# Mutating a nanobody against deoxyribose-phosphate aldolase

The nanobody studied here covers a patch of helices and neighbouring loops and strand on deoxyribose-phosphate aldolase from a Verrucomicrobiota bacterium. This surface mixes aliphatic and aromatic side chains with polar and charged ones.

Target sequence: MPYTPEAPLGSYIDHTNLRPNATAGDIEKLCTEAIEHQLFAVCLNGCWVQHAWNHLADTDISIATVVGFPLGASDSDSKRYETEVAVDNGANEIDMVMNLGGFIEGDHRYIVREIRDIIEGARRWAGESIIETGYFSDEQIVTA

Starting nanobody: EVQLVESGGGLVQAGGSLRLSCVASGITRYSLLFAWYRQPPGNERDWVATILSGLTSAADSVKGRFTVSRDNAKNTLYLQMNSLEPEDTATYYCWDLYYEIWGQGTLVTVSS

The two are predicted to dock like this:
């Protein structure tokens, strides 16, 4: 199920749980499996970043999370704040879903400002963070 | 050090085609967004086209004539320019959002 059509997201696709009904137990299992198999990263929703950090902080495993997921249509300031919270809670990678409507309309300045804001929000805490962007088609959004 | 180097500019007659290249070197982080801009003589730099995660968009003035693409294996961004007009005369620059850097530019001159 592709929700991010471009690399460089391939480095953590192997161990992802973005289900809206994931529980703490599911996240603990995800982290335990990542440790057991020496995986590069886990990917999860923002509410689980601190949980994952508690399990993975002493490891080299990266914590990736999504911002504006899945629709990409939330306010840009909300995405920035979502990013800042995720980084503060231990995320190493931010996978932001862009505002697809703005991109389709060719609103280049808006898209650049949105992505720049996310980058700045991520850099505020750690200095250097990995920022990825993606999009989902209407069909992908329904099935994600 | 991350650098962008444009090439492929030159003199072309109206109606002609050119393909510009922008080679990125020194990248330690995969870039999110690349764009082409242009600066006509005596004017400000204007946005031309963008590629983001495989999707592309272009300014209304070049839609249907210019196509942006990238080759991730070569870290190269391309701008295919067709049906060139004298008003397309400009120095063309590639730009990377993540590193916020510009290339040196490549001059395109379209003669009538």

Every structure and every effect on binding described here is computed, not measured. Residues are numbered sequentially along each chain, without an antibody numbering scheme. Each design is made from the parent, meaning the best design so far.

Design 1. Y30F removes the hydroxyl from a CDR1 tyrosine that has no stable contact with the target. The mutation is predicted to be neutral and is not kept. F30 rests against target P8 and L9, but binder L32 loses its contact with target E132, and binder S53 its hydrogen bonds to target T133. The gains and losses may cancel.

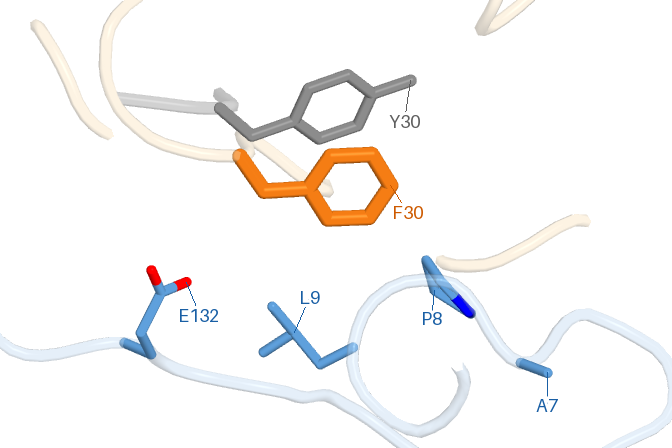
Y30F near target P8, L9 and E132, with the old side chain gray, the new one orange and target residues blue. The close-ups each come from a single predicted structure, whose polar contacts are dashed; a bond that most other predictions lack is treated as absent in the text.

Design 2. L55F puts an aromatic ring in place of a CDR2 leucine that lies against target M98, F103 and Y135. Computed binding goes down, and the parent stays. The model cannot place this variant reliably. The ring may fit less well than leucine among this parent's surrounding residues, although both are hydrophobic.

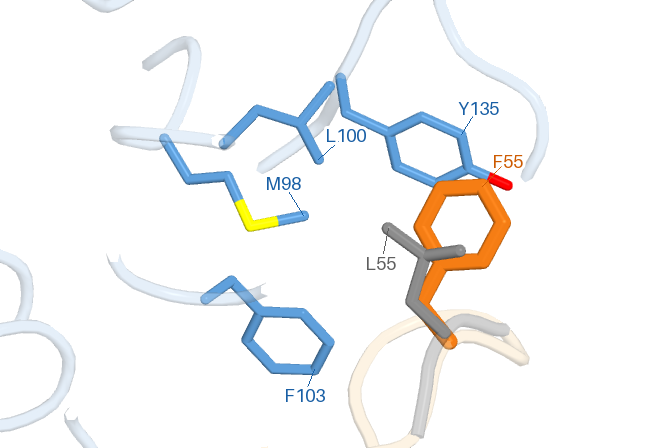
L55F laid onto the parent's pose, beside target M98, F103 and Y135.

Design 3. A35R/L52D/L55Y/T56L changes four binder residues. L52 contacts target M98, F103 and I115, and L55 target M98, F103 and Y135, while A35 and T56 only graze target H108 and F103, respectively. Predicted affinity decreases sharply, and no dependable pose emerges. Burying aspartate's charge among hydrophobic residues is a plausible cause, but the other mutations could contribute.

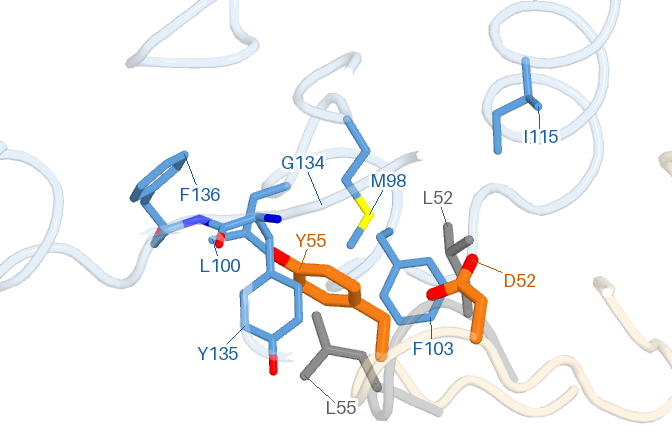
L52D/L55Y laid onto the parent's pose, with target M98, F103, I115 and Y135.

Design 4. L97D replaces a CDR3 leucine that sits on target V112, I115 and R116. It is predicted to be strongly deleterious. The new pose is uncertain, but a single mutation ties the effect to this position. Even with an arginine nearby, aspartate probably cannot repay the cost of shedding water and giving up leucine's nonpolar contact with the helix.

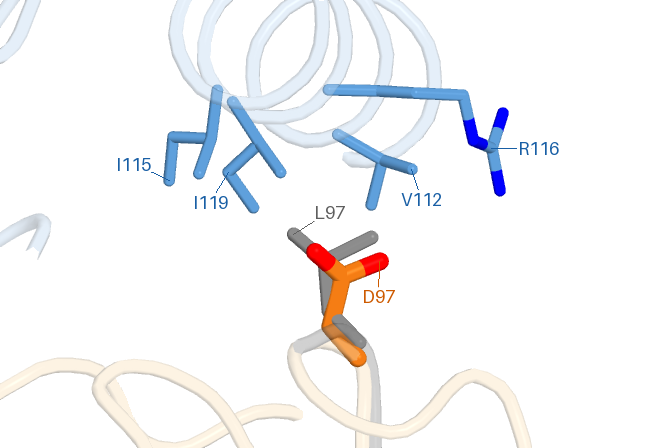
L97D laid onto the parent's pose, against target V112, I115, R116 and I119.

Design 5. T56V/L97W/Y98R alters the same leucine, the T56 that skims target F103, and binder Y98. This tyrosine leans on target I119 and hydrogen-bonds to the backbone of target S129, while its own backbone bonds to target R123. Computed binding goes down steeply, leaving no trustworthy pose. Tryptophan may be too bulky, and arginine may be repelled by target R116 and R123, though these effects cannot be separated.

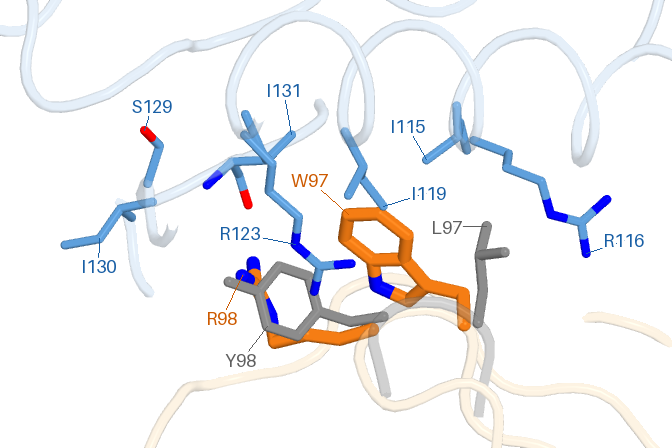
L97W/Y98R laid onto the parent's pose, near target I115, R116, I119 and R123.

Design 6. In S53I/S57V/W95M, the original S53 hydrogen-bonds to target T133, S57 touches target F103, and W95 covers target V112. The set is predicted to be deleterious, and its contacts cannot be assigned with confidence. Losing two small polar side chains or the broad tryptophan ring could each play a part.

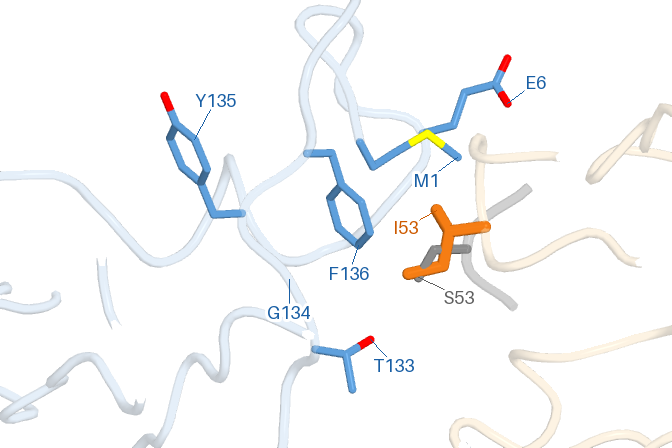
S53I with target T133, G134, Y135 and F136.

Design 7. Y30R/L32V/S53N changes binder Y30, which has no lasting contact, L32, which meets target I131, E132 and T133, and S53, the hydrogen-bond partner of target T133. Predicted affinity increases greatly, and this design becomes the parent. V32 keeps contact with target T133, R30 just brushes target E132, and N53 grazes target T133 and Y135. Binder T50 no longer packs against target H108. These sparser contacts do not explain the gain, and no single mutation can take the credit.

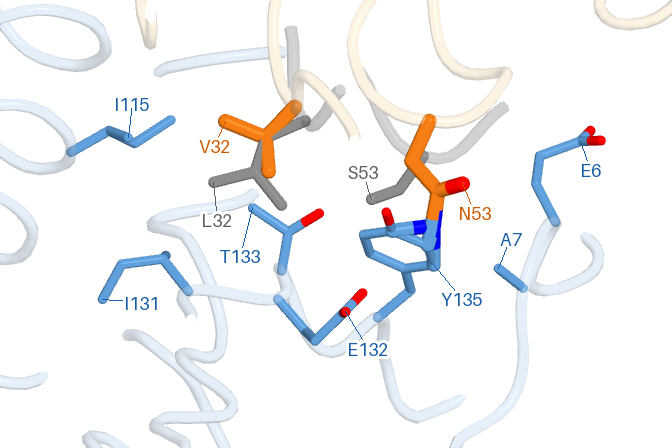
L32V/S53N beside target I131, E132, T133 and Y135.

Design 8. L55H/S57L/Y98V replaces three contacting residues. In the new parent, L55 meets target M98 and F103, S57 meets target F103, and Y98 lies along target I119 and R123 while bonding to the backbone of target S129. The combination is predicted to be highly deleterious, with no reliable pose. Histidine may be too polar for its patch, and valine has neither the reach nor the hydroxyl of tyrosine.

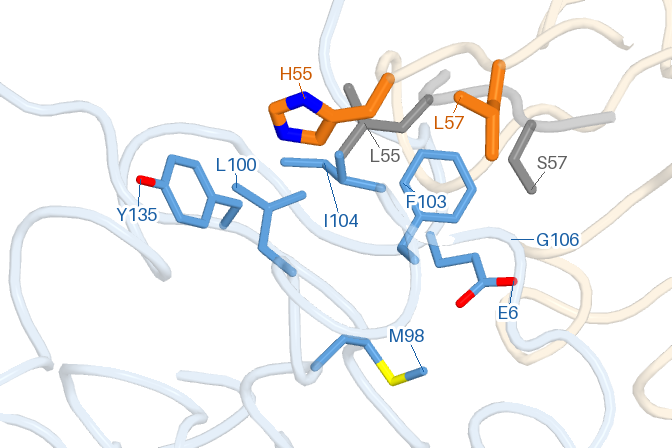
L55H/S57L near target M98, F103, G106 and Y135.

Design 9. R29H/L33M/L55F/W95I spans all three CDRs. Binder R29 touches target I130, L33 skims target I111, V112 and I115, L55 meets target M98 and F103, and W95 covers target V112. Computed binding is essentially unchanged, so the parent stays. In a shifted pose, M33 reaches target H108 and I111, and F55 contacts target M98, F103 and S137. H29 and I95 make no lasting contact, and binder L97 leaves target V112 and I115. Phenylalanine at 55, unfavorable in design 2, may be accommodated or offset in this different setting.

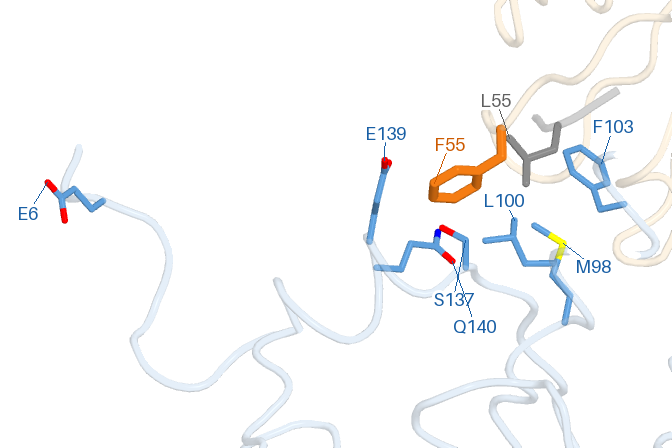
L55F among target M98, F103 and S137.

Design 10. R29S/V32I/L52A mutates binder R29, on target I130, V32, on target T133, and L52, on target M98, F103, I115 and T133. Predicted affinity decreases. The nanobody adopts a different pose, with S29 free, I32 on target Y135 and A52 touching only target F103. Alanine is probably too small to fill the hydrophobic site, although it is not tested alone.

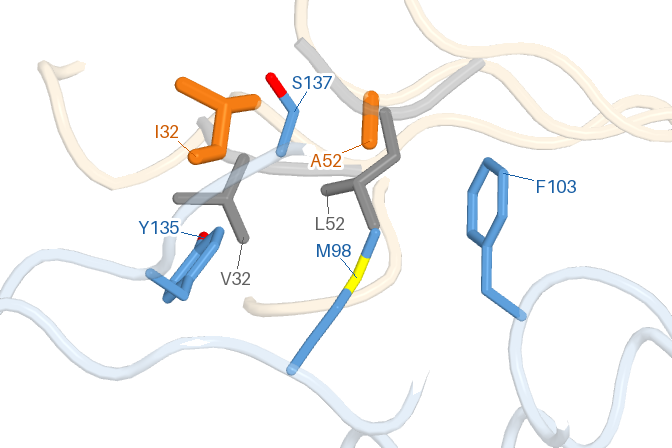
V32I/L52A with target M98, F103 and Y135, the parent laid onto the new pose.

Design 11. G54N adds a side chain to a CDR2 glycine that has no regular contact with the target. Computed binding goes down by a large margin. N54 finds no partner either. Binder W47 loses target G106 and binder Y98 loses its bond to target S129, while binder T50 regains packing on target H108. Glycine may allow a loop shape that asparagine disturbs, which would explain how a noncontacting residue matters.

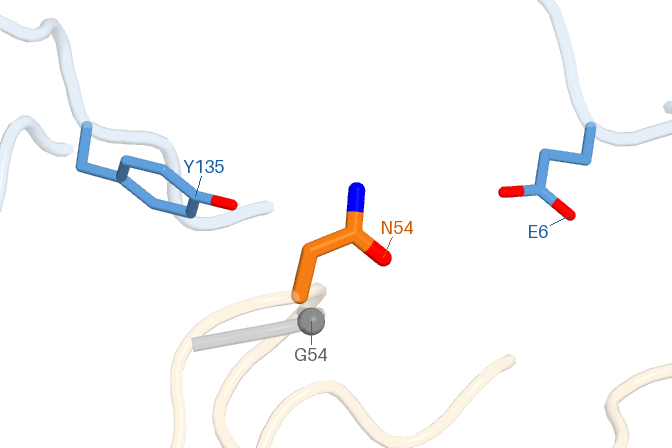
G54N with target E6 and Y135.

Design 12. L52I swaps in an isomer for the binder leucine that contacts target M98, F103, I115 and T133. The mutation is predicted to be beneficial and is carried forward in a new parent. I52 retains only target M98 and F103, and binder L55 loses target M98, so added contact is not the explanation. Branching closer to the backbone may fit the site better or steady CDR2.

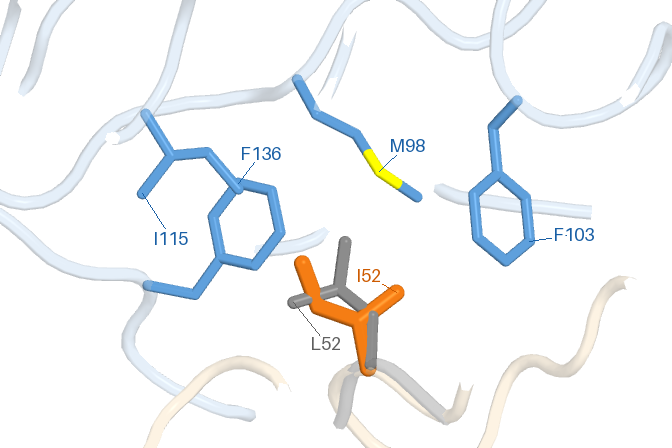
L52I with target M98, F103 and I115, the earlier binder laid onto the new pose.

Design 13. R29Y/R30Y/N53F/L97M introduces three aromatic residues and a methionine. In this parent, R29 grazes target E132, R30 and N53 have no stable partners, and L97 sits on target V112, I115 and R116. Predicted affinity decreases greatly, and the model settles on no clear pose. Flexible methionine may suit the helix less well than leucine, but the new rings could equally be responsible.

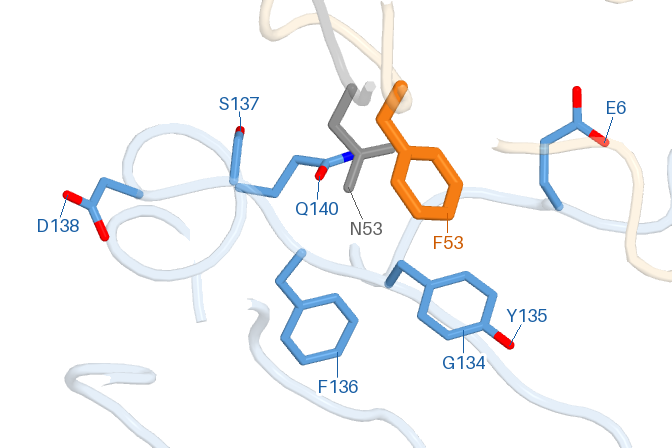
N53F near target Y135, F136, S137 and Q140.

Design 14. I52L/N53F/L55Q/S57T is confined to CDR2, where I52 touches target M98 and F103, L55 and S57 touch target F103, and N53 is free. This set is predicted to be strongly deleterious. F53 packs against target M98, Y135, F136 and Q140, and the other three residues still reach target F103. However, the pose shifts, and binder W47 loses its contact with target G106 and its hydrogen bond to target H108. That displacement, the polar Q55 and the reversal of L52I may outweigh the new packing.

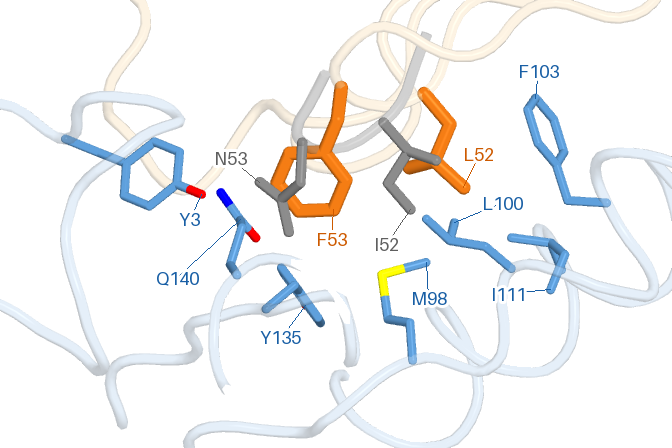
I52L/N53F among target M98, F103, Y135 and Q140.

Design 15. R30Q/N53D/E100Q changes three charges on the binder. R30 and N53 lack steady partners, whereas E100 forms a salt bridge with target R116. Computed binding goes down. Q30 remains free, D53 only brushes target S137, and Q100 scarcely reaches target R116. The lost salt bridge is the most evident candidate, though the new charge at 53 may also cost something.

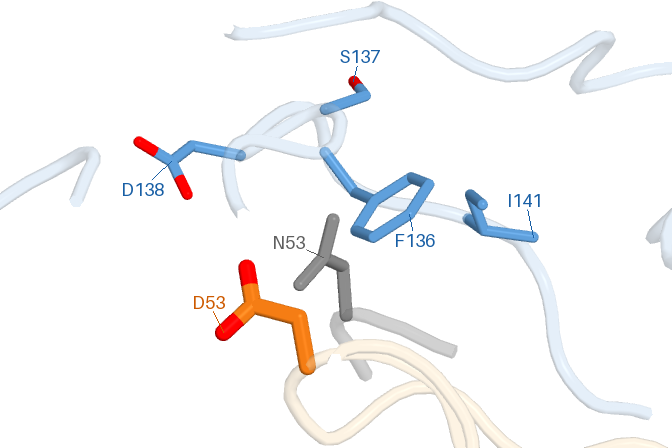
N53D beside target F136, S137 and D138.

Design 16. R29N/V32P/F34M/I52V alters binder R29, which skims target E132, V32 and F34, which have no persistent contacts, and I52, on target M98 and F103. Predicted affinity increases, and all four mutations pass into the parent. The pose shifts, bringing P32 onto target I115 and V52 onto target M98, F103 and I115, while N29 and M34 contribute little direct contact. Binder L33 now packs against target V112 and I115, and binder N53 hydrogen-bonds to the backbone of target Y135. Proline and the smaller valine may let the loops seat more closely, but neither is tested separately.

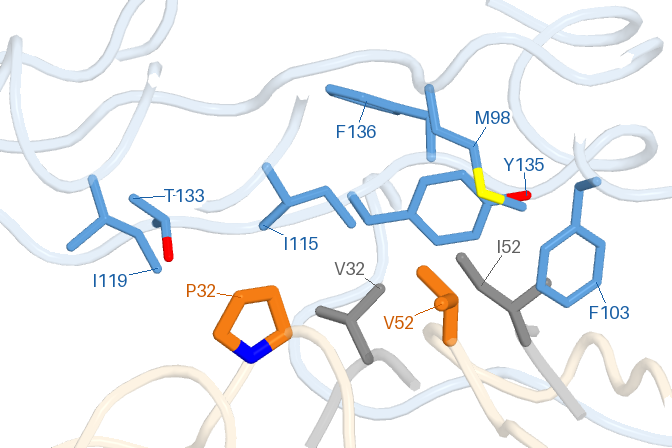
V32P/I52V with target M98, F103, I115 and Y135.

Design 17. In L55G/S57D/Y98F, the original L55 covers target M98, F103 and Y135, and S57 touches target F103 and bonds to its backbone. Binder Y98 lies on target I119 and R123, with hydrogen bonds to that arginine and the backbone of target I131. The design is predicted to be deleterious and is set aside. In a shifted pose, G55 hardly reaches target F103, D57 touches it without the hydrogen bond, and binder V52 leaves target I115. F98 keeps its packing and a backbone bond to target R123 but loses the bond to target I131. Lost hydrophobic cover and lost hydrogen bonds probably share the cost.

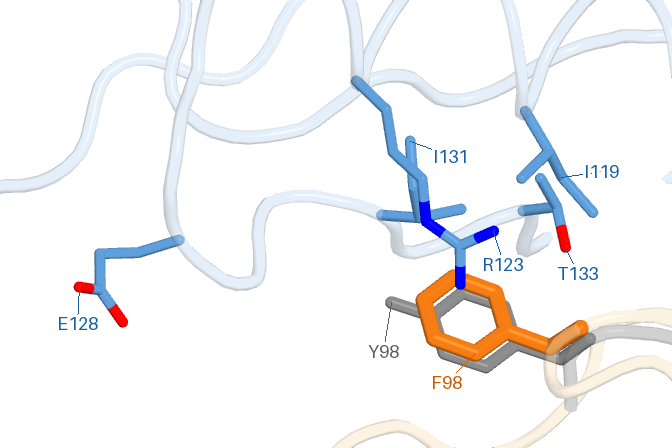
Y98F with target I119, R123 and I131.

The best design overall is design 16, whose predicted affinity is far above that of the starting nanobody and whose interface is modelled with confidence. It carries R29N/Y30R/L32P/F34M/L52V/S53N, accumulated through designs 7, 12 and 16.

Final nanobody: EVQLVESGGGLVQAGGSLRLSCVASGITNRSPLMAWYRQPPGNERDWVATIVNGLTSAADSVKGRFTVSRDNAKNTLYLQMNSLEPEDTATYYCWDLYYEIWGQGTLVTVSS

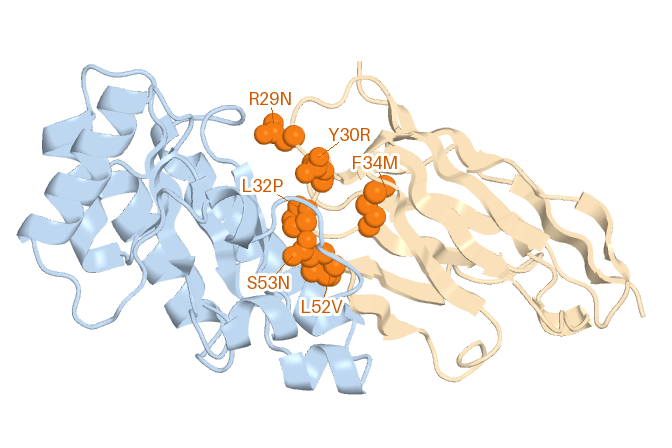
The final complex, with the target pale blue, the binder pale orange and side chains that differ from the start as orange spheres.

The predictions favor a binder that covers two adjoining hydrophobic areas with moderately sized aliphatic side chains. Target M98 and F103 take isoleucine or valine at binder position 52, with leucine at 55. The helix bearing target V112 and I115 takes binder L97, supported in the final design by P32, L33 and W95.

Around this core, the favored design keeps well-placed polar groups. Binder Y37, W47 and T50 hydrogen-bond to target H108, although none is tested by mutation. Binder E100 pairs with target R116, and binder Y98 supplies both a ring for target I119 and hydrogen bonds nearby. Binder N53 bonds to target Q140 and the backbone of Y135, and binder S57 to the backbone of target F103.

The clearest things to avoid, each shown by a single mutation, are aspartate at binder position 97 and asparagine in place of G54, while phenylalanine at 55 brings no predicted gain. Evidence from combined mutations is less direct, but it argues against a charged or very small residue at 52, a polar residue or glycine at 55, a bulky hydrophobic residue at 53, and giving up the tyrosine at 98 or the negative charge at 100.